Student: What surface does this antibody Fv cover on its target, a bacterial DUF3658 domain-containing protein?

Target: MTTSEIDDSILSVLGERWKKVARVVVEVAQRTGGTSASQSDNYETISQRIEALVGDGRLEAQGNIKNWRFSEVRRSESGHYKSSQ

Starting binder: VH: EVQLVESGGGLVQPGGSLRLSCAASGFTIDDYLMHWVRQAPGKGLEWVASIRQEGGFISYADSVKGRFTISADTSKNTAYLQMNSLRAEDTAVYYCARTDPGLGNNPFYFGYVFDYWGQGTLVTVSS VL: DIQMTQSPSSLSASVGDRVTITCRASQSDDIEVAWYQQKPGKAPKLLIYSDDNLHSGVPSRFSGSRSGTDFTLTISSLQPEDFATYYCQQAESFPLTFGQGTKVEIK

Predicted structure:
């Protein structure tokens, strides 16, 4: 899975409403992780992409997003993000 | 025994300020979400604000953003609501409540459910 | 914001009656609902969490159920201590929201 494919999956399960990070991680893993030998590595990879998208301004966050059960994300409004370079 | 005890309510003029306290016992607030929920006289329940001190989670209702500040002091096991620029429509009984993330035994998800409430403290905003 | 539309706003019932209170959520995905009982001058008390789980110490005559966006609290045989106001609450995402309440009165 490419970084772009993971990012697209994350964005596809999010909208304007807050969603628990744990739900995003599990849902994206289900969509993208069919043959992985390590499910925890898949979850961690997805989590790192969520962090990157928050850092790039494409997602907003509440709480510490490294703490999946105790944090939420949503898509930022248009024009508030920058490319992930 | 879990207990939540609110204090700090009273009569205040519009535009004034008031600080509410919620002293918790029987658990440590660090691992829980703490909430303020209010009820205007004869009206329904309205969520106001939430905090989880561990991890820096804070959320506010739109009606109070910019005027109210929720905080917690884990060394005193107490949550606070600083209310500034008070309006007549802020008149209510203010309840402190908690969420136990362990309720329901799901390791990945939990609901923001209020399993224990304090007795409430009345705030009256009137000339 | 997820709106919770609760009905009826009030009802009158006799001891022993079956009582049903309904909340409809304004959207269907990943909703979790809790139910509270509130007696005059008292704080609310949690009855049901995660749609259909009884909180500790709640009598088994209380039950919760879900069908799509419709959530139901049922009291199978109303007792004198059950005359109160009941609230549903969506507990999934901020902002947290309550239904308008249902007052259950003695007939």
């Amino acid at each position: 899975m490419t970084t772009s494919e993971i990012d697209d999956s994350i964005l596809s399960v999010l909208g304007e409403r807050w969603k628990k990070v744990a739900r995003v991680v599990v849902e994206v893993a289900q969509r993208t992780g069919g043959t992985s030998a390590s499910q925890s590595d898949n979850y961690e990879t997805i989590s790192q992409r969520i962090e990157a998208l928050v850092g790039d301004g494409r997602l907003e966050a509440q709480g510490n997003i490294k703490n999946w059960r105790f944090s939420e994300v949503r898509r930022s409004e248009s024009g508030h993000y920058k490319s992930s370079q | 025994e879990v207990q939540l005890v609110e204090s700090g309510g009273g009569l205040v003029q519009p535009g004034g300020s008031l600080r509410l306290s919620c002293a918790a016992s029987g658990f440590t607030i660090d691992d829980y979400l703490m909430h303020w929920v209010r009820q205007a006289p004869g009206k329904g329940l309205e969520w106001v604000a939430s905090i989880r001190q561990e991890g820096g989670f804070i959320s506010y209702a739109d009606s109070v953003k910019g005027r109210f500040t929720i905080s917690a002091d884990t060394s005193k096991n107490t949550a606070y609501l600083q209310m500034n620029s008070l309006r007549a429509e802020d008149t209510a009984v203010y309840y402190c409540a908690r969420t136990d993330p362990g309720l329901g035994n799901n390791p990945f998800y939990f609901g923001y459910v209020f399993d224990y409430w304090g007795q409430g403290t009345l705030v009256t905003v009137s000339s | 914001d997820i709106q919770m539309t609760q009905s009826p706003s009030s009802l009158s019932a006799s001891v022993g009656d079956r009582v049903t209170i309904t909340c409809r959520a304004s959207q269907s995905d990943d909703i979790e609902v809790a139910w509270y009982q509130q007696k005059p001058g008292k704080a609310p008390k949690l009855l049901i969490y995660s749609d259909d789980n009884l909180h500790s110490g709640v009598p088994s005559r209380f039950s919760g159920s879900r069908s799509g966006t419709d959530f139901t609290l049922t009291i199978s045989s109303l007792q004198p201590e059950d005359f109160a106001t009941y609230y549903c609450q969506q507990a999934e995402s901020f902002p947290l929201t309550f239904g308008q309440g249902t007052k259950v009165e003695i007939k």

Tutor: It covers loops rich in lysine, arginine and aromatic residues, plus neighboring helix and strand. All structures and outcomes here are computed, and none of these binders has been made or tested. Numbering is sequential along each chain. Binder residues are marked VH or VL, and the rest are the target's.

Student: The first round mutates VH Arg52 to Asn and VH Pro107 to Gly. What happens?

Tutor: The arginine rests on Phe70, and the proline's backbone hydrogen-bonds to Arg69. The variant scores far below the start, which remains our template, the best design so far. No reliable pose emerges. Glycine may loosen CDR-H3, but either mutation could be responsible.

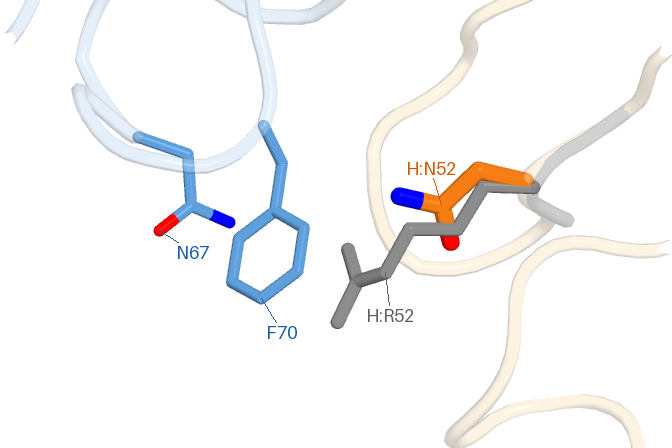
VH Arg52 to Asn, overlaid on the earlier pose near Asn67 and Phe70, with the old side chain gray, the new orange and target residues blue. Each close-up shows one of several predicted models, with close polar atoms joined by dashes; a bond that most other predictions lack is treated as absent in the text.

Student: What about VH Gly55 to Ala with VL Phe94 to His?

Tutor: The glycine grazes Gly63 and Asn64, and the phenylalanine lies against Glu72. This pair is predicted to bind better and becomes the template. Alanine reaches Phe70, while histidine keeps the Glu72 contact and adds a hydrogen bond. A polar ring probably suits that carboxylate, though both mutations may contribute.

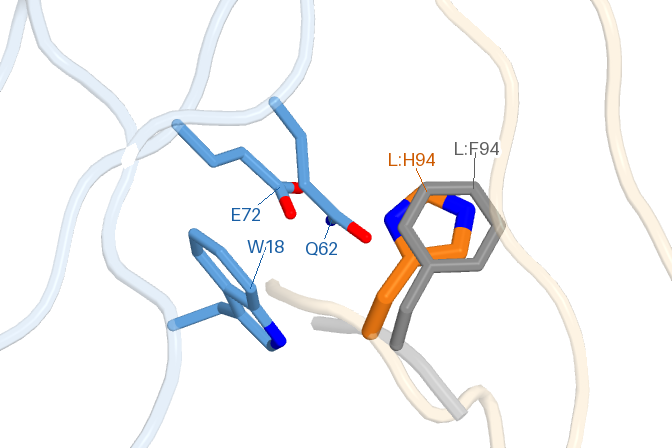
VL Phe94 to His, with Trp18, Gln62 and Glu72.

Student: And VH Ile58 to Thr with VH Pro101 to Trp?

Tutor: The isoleucine hardly meets Gln62, while the proline sits on Phe70 and hydrogen-bonds to Arg69 through its backbone. The calculation strongly disfavors the pair and finds no dependable pose. Tryptophan may be too bulky beside Phe70.

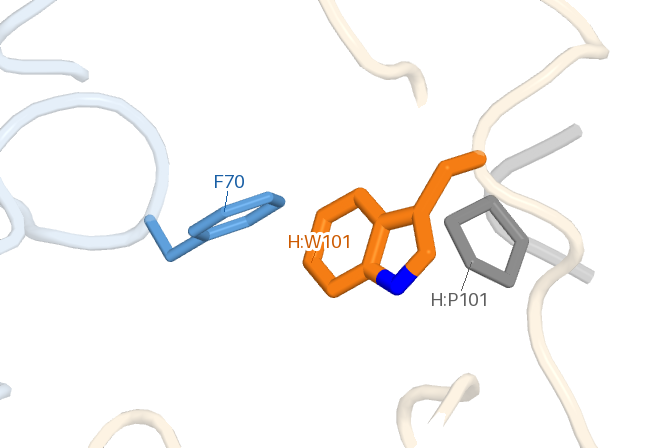
VH Pro101 to Trp, beside Phe70.

Student: How do VH Gly56 to Asn and VH Tyr112 to Gly fare?

Tutor: The glycine brushes Gly63, and the tyrosine lies along Lys20 and hydrogen-bonds to Glu72. Predicted binding is far weaker, with the placement uncertain. Losing the tyrosine's ring and hydroxyl is a plausible cause.

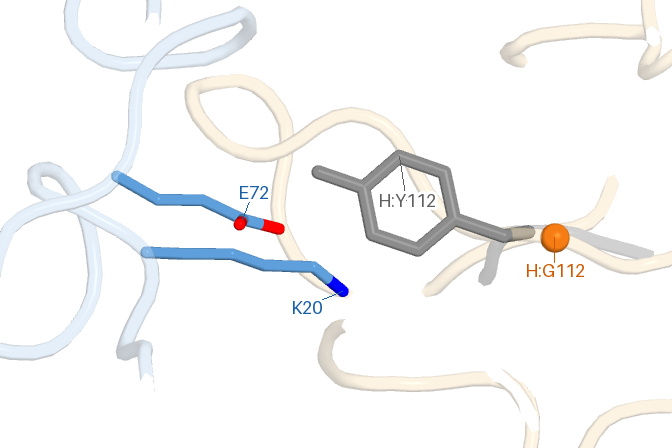
VH Tyr112 to Gly, overlaid on the earlier pose by Lys20 and Glu72.

Student: What comes of VH Asn106 to Asp with VL Gln27 to Glu?

Tutor: The asparagine's backbone hydrogen-bonds to Arg69, and the glutamine touches and hydrogen-bonds to Arg17. The modelled interface improves, so both mutations carry forward. Aspartate keeps the backbone bond, and glutamate forms a salt bridge with Arg17. Negative charge likely complements these basic loops.

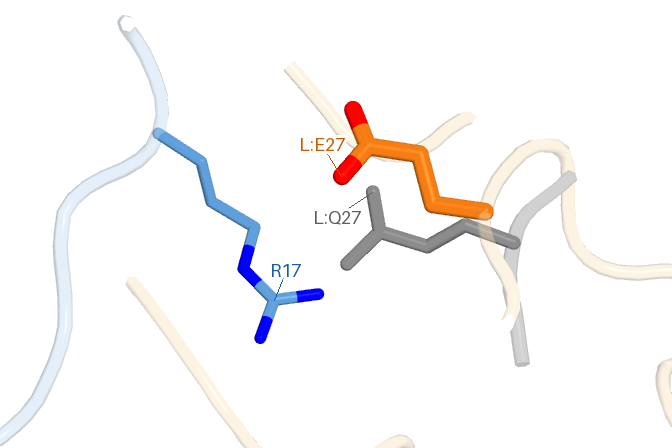
VL Gln27 to Glu, beside Arg17.

Student: What about VH Glu54 to Arg and VH Tyr109 to Lys?

Tutor: The glutamate has no lasting contact, while the tyrosine covers Ala22, Arg23 and Val26 on a helix. The variant scores far below the template and has no convincing pose. It probably suffers from losing that cover and bringing positive charge to a basic surface.

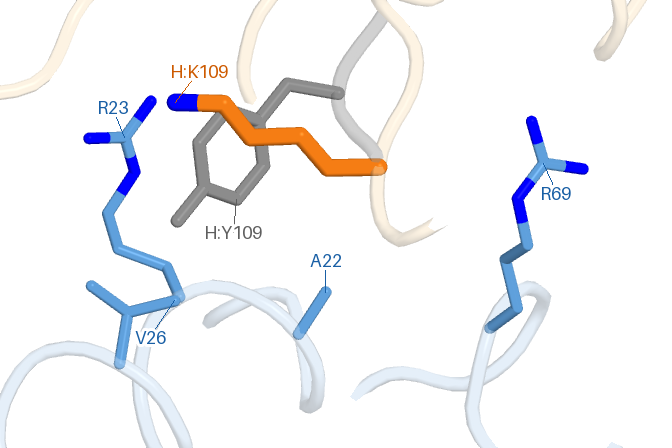
VH Tyr109 to Lys, with Ala22, Arg23, Val26 and Arg69.

Student: And VH Ser59 to Tyr with VL Glu27 to Asn?

Tutor: The serine hydrogen-bonds to Gln62, and the glutamate pairs with Arg17. The modelled interface deteriorates sharply. Tyrosine reaches Trp18, Gln62 and Glu72, but VH Phe57 loses the latter two, and asparagine only skims Arg17. Crowding and the lost salt bridge may both matter.

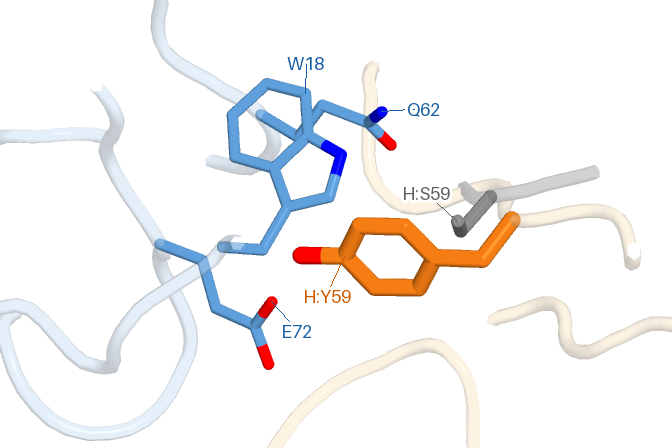
VH Ser59 to Tyr, with Trp18, Gln62 and Glu72.

Student: What follows from VH Phe57 to Asn and VL Ser93 to Lys?

Tutor: The phenylalanine spans Gln62, Gly63 and Glu72, while the serine lightly touches Arg17, Trp18 and Glu72. This design is predicted to bind much worse, and its pose is unresolved. Asparagine likely cannot replace the ring's packing, and lysine may repel Arg17.

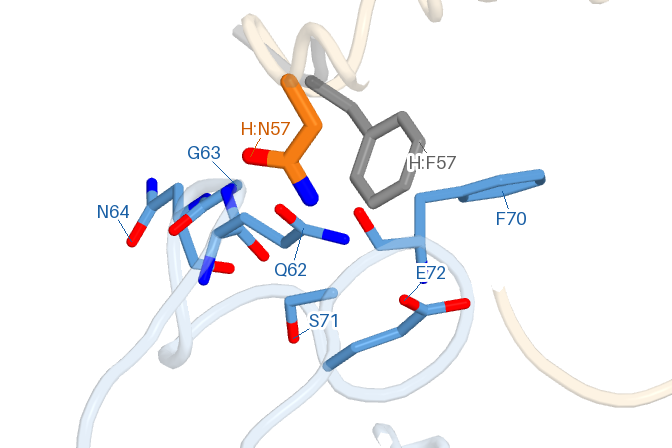
VH Phe57 to Asn, overlaid on the earlier pose near Gln62, Gly63 and Glu72.

Student: How about VH Ser59 to Gln with VH Phe108 to Trp?

Tutor: The serine bonds to Gln62, and the phenylalanine leans on Val26. The calculation heavily disfavors this round. Glutamine switches to Trp18, and tryptophan touches Ala22, Val26, Tyr43 and Trp68, yet VH Leu33 and VH Ala55 both lose Phe70. The larger side chains may shift the binder off that ring.

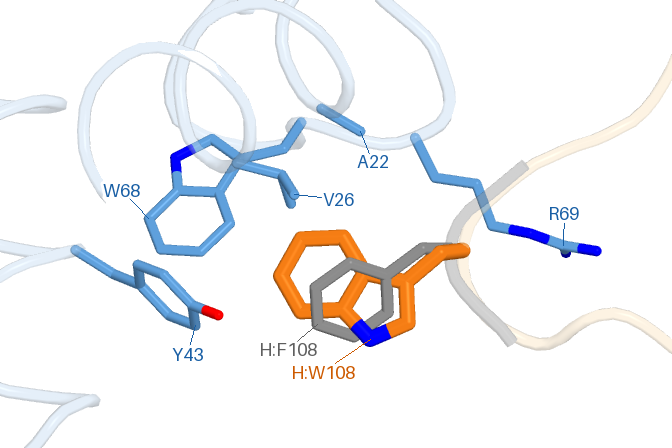
VH Phe108 to Trp, with Ala22, Val26, Tyr43 and Trp68.

Student: And VH Arg52 to Trp with VH Glu54 to Ser?

Tutor: The arginine contacts Phe70, and the glutamate has no regular partner. The variant is predicted to bind more weakly. Tryptophan still meets Phe70 and serine stays free, so the contacts offer no clear explanation.

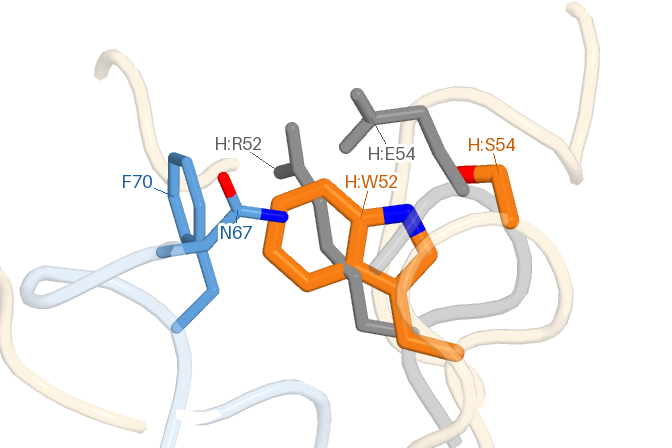
VH Arg52 to Trp and VH Glu54 to Ser, near Asn67 and Phe70.

Student: What do VH Phe57 to Ile and VL Ser93 to Thr do?

Tutor: The ring covers Gln62, Gly63 and Glu72, and the serine grazes Arg17, Trp18 and Glu72. The pair scores far below the template. Threonine settles against Trp18, Lys19 and Glu72, but isoleucine trades the ring's partners for Phe70, and VH Ser59 loses its bond to Gln62. That patch seems to need a broad, flat side chain.

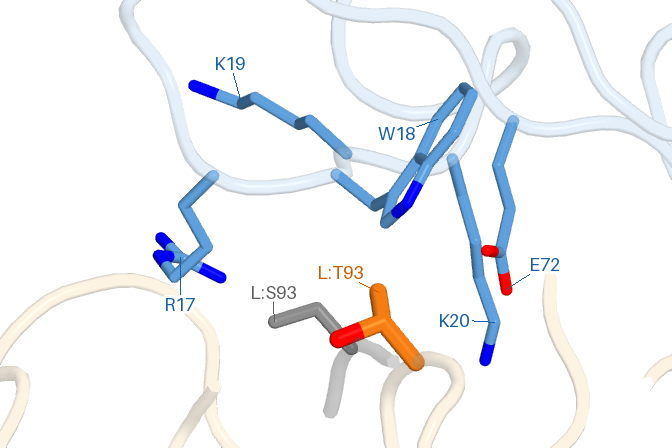
VL Ser93 to Thr, with Trp18, Lys19 and Glu72.

Student: What about VH Leu33 to Phe with VH Phe108 to Leu?

Tutor: The leucine touches Phe70, and the phenylalanine touches Val26. This design is predicted to bind more tightly and becomes the template. VH Phe33 keeps the Phe70 contact, VH Leu108 meets Trp68, and VH Glu54 gains a hydrogen bond to Asn67. Aromatic pairing and a less bulky loop may seat the binder better, though their shares cannot be separated.

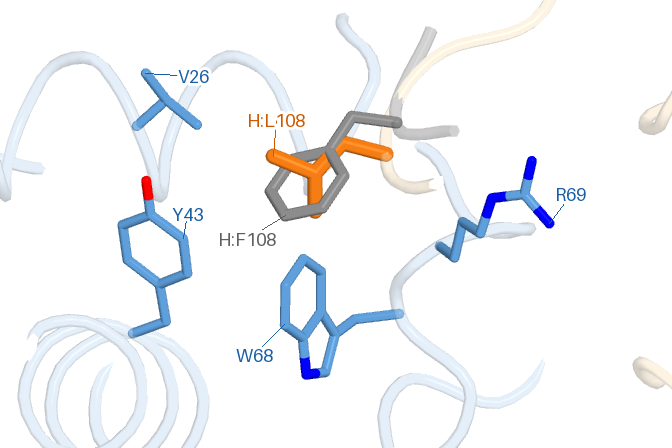
VH Phe108 to Leu, with Val26, Tyr43, Trp68 and Arg69.

Student: And VH Gly56 to Asp with VL Glu92 to Asp?

Tutor: The glycine skims Gly63 and Asn64. The glutamate forms salt bridges with Lys20 and Arg23, and its backbone bonds to Lys20. Predicted binding is about the same, so the template stays. VL Asp92 keeps those bonds and VH Asp56 remains peripheral, suggesting that either acid serves at VL 92.

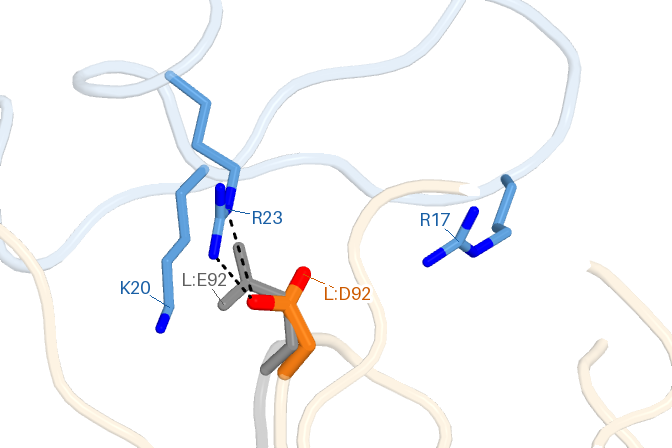
VL Glu92 to Asp, with Arg17, Lys20 and Arg23.

Student: How does VH Arg52 to Asn fare with VH Ala55 to Glu?

Tutor: Both old residues touch Phe70, and the alanine shares a backbone hydrogen bond with Asn64. The variant scores roughly level with the template and is not kept. Asparagine nearly leaves Phe70, while glutamate adds hydrogen bonds to Asn64 and Asn67. Those gains may offset a loss, or the first round's drop may have come mainly from VH Gly107.

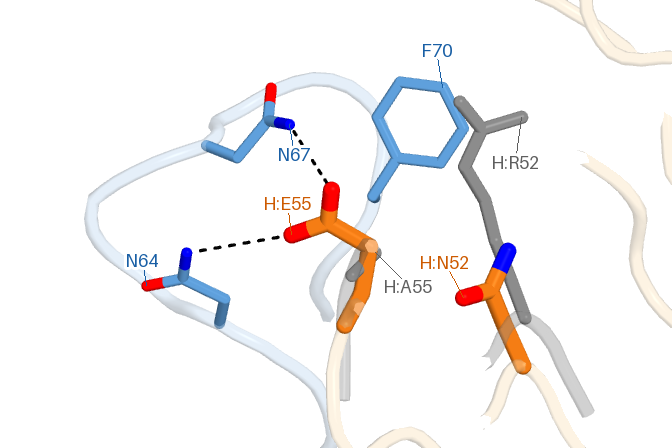
VH Ala55 to Glu and VH Arg52 to Asn, with Asn64, Asn67 and Phe70.

Student: What about VH Tyr112 to Trp with VL Asp30 to Phe?

Tutor: The tyrosine touches Lys20 and hydrogen-bonds to Glu72. The aspartate pairs with Arg23 but sits near the target's Glu27. The calculation has no clear preference, and the template stands. Tryptophan preserves the Glu72 bond, and phenylalanine rests on Arg23. Relief of charge repulsion may balance the lost salt bridge.

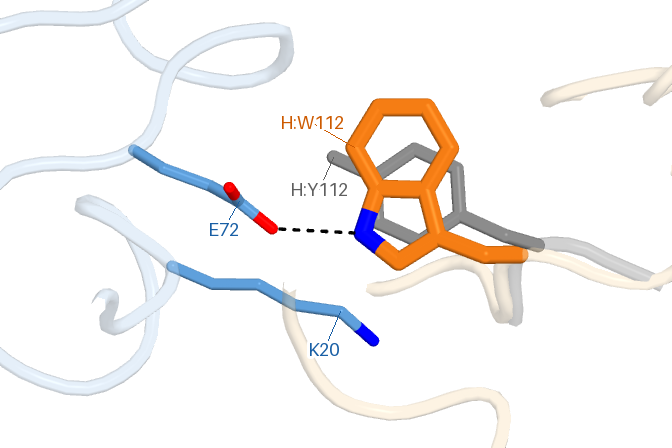
VH Tyr112 to Trp, with Lys20 and Glu72.

Student: Which design comes out best overall?

Tutor: The one carrying VH Phe33, VH Ala55, VH Asp106, VH Leu108, VL Glu27 and VL His94. It is predicted to bind far better than the start, with a confidently modelled interface.

Final binder: VH: EVQLVESGGGLVQPGGSLRLSCAASGFTIDDYFMHWVRQAPGKGLEWVASIRQEAGFISYADSVKGRFTISADTSKNTAYLQMNSLRAEDTAVYYCARTDPGLGNDPLYFGYVFDYWGQGTLVTVSS VL: DIQMTQSPSSLSASVGDRVTITCRASESDDIEVAWYQQKPGKAPKLLIYSDDNLHSGVPSRFSGSRSGTDFTLTISSLQPEDFATYYCQQAESHPLTFGQGTKVEIK

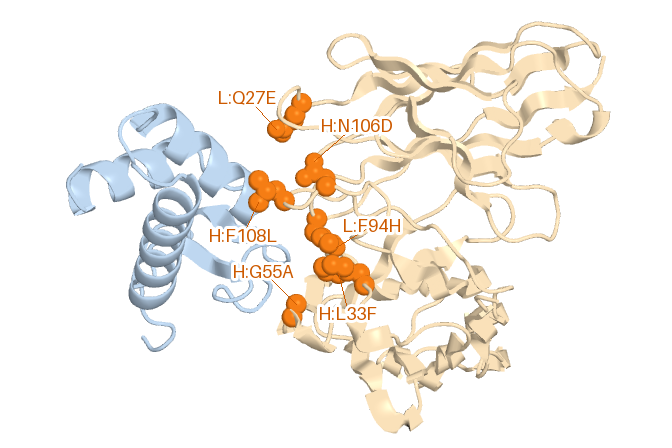
The final complex, with the target pale blue, the binder pale orange and the mutated side chains as orange spheres.

Student: So what does this target want from a binder?

Tutor: The mutations come in pairs, so single preferences are inferences. The predictions favor acids at VL 27 and VL 92, facing Arg17, Lys20 and Arg23, and hydrogen-bonding rings at VL 94 and VH 112, facing Glu72. They favor surrounding Phe70 with VH Phe33, VH Ala55 and VH Pro101, keeping aromatics at VH 57 and VH 109, and placing leucine at VH 108. VH Asp106 and VH Pro107 help hold Arg69 through their backbones. The predictions disfavor added positive charge, glycine in place of CDR-H3 contact residues, and extra bulk at VH 59, VH 101 or VH 108, even where the larger side chain touches more of the target.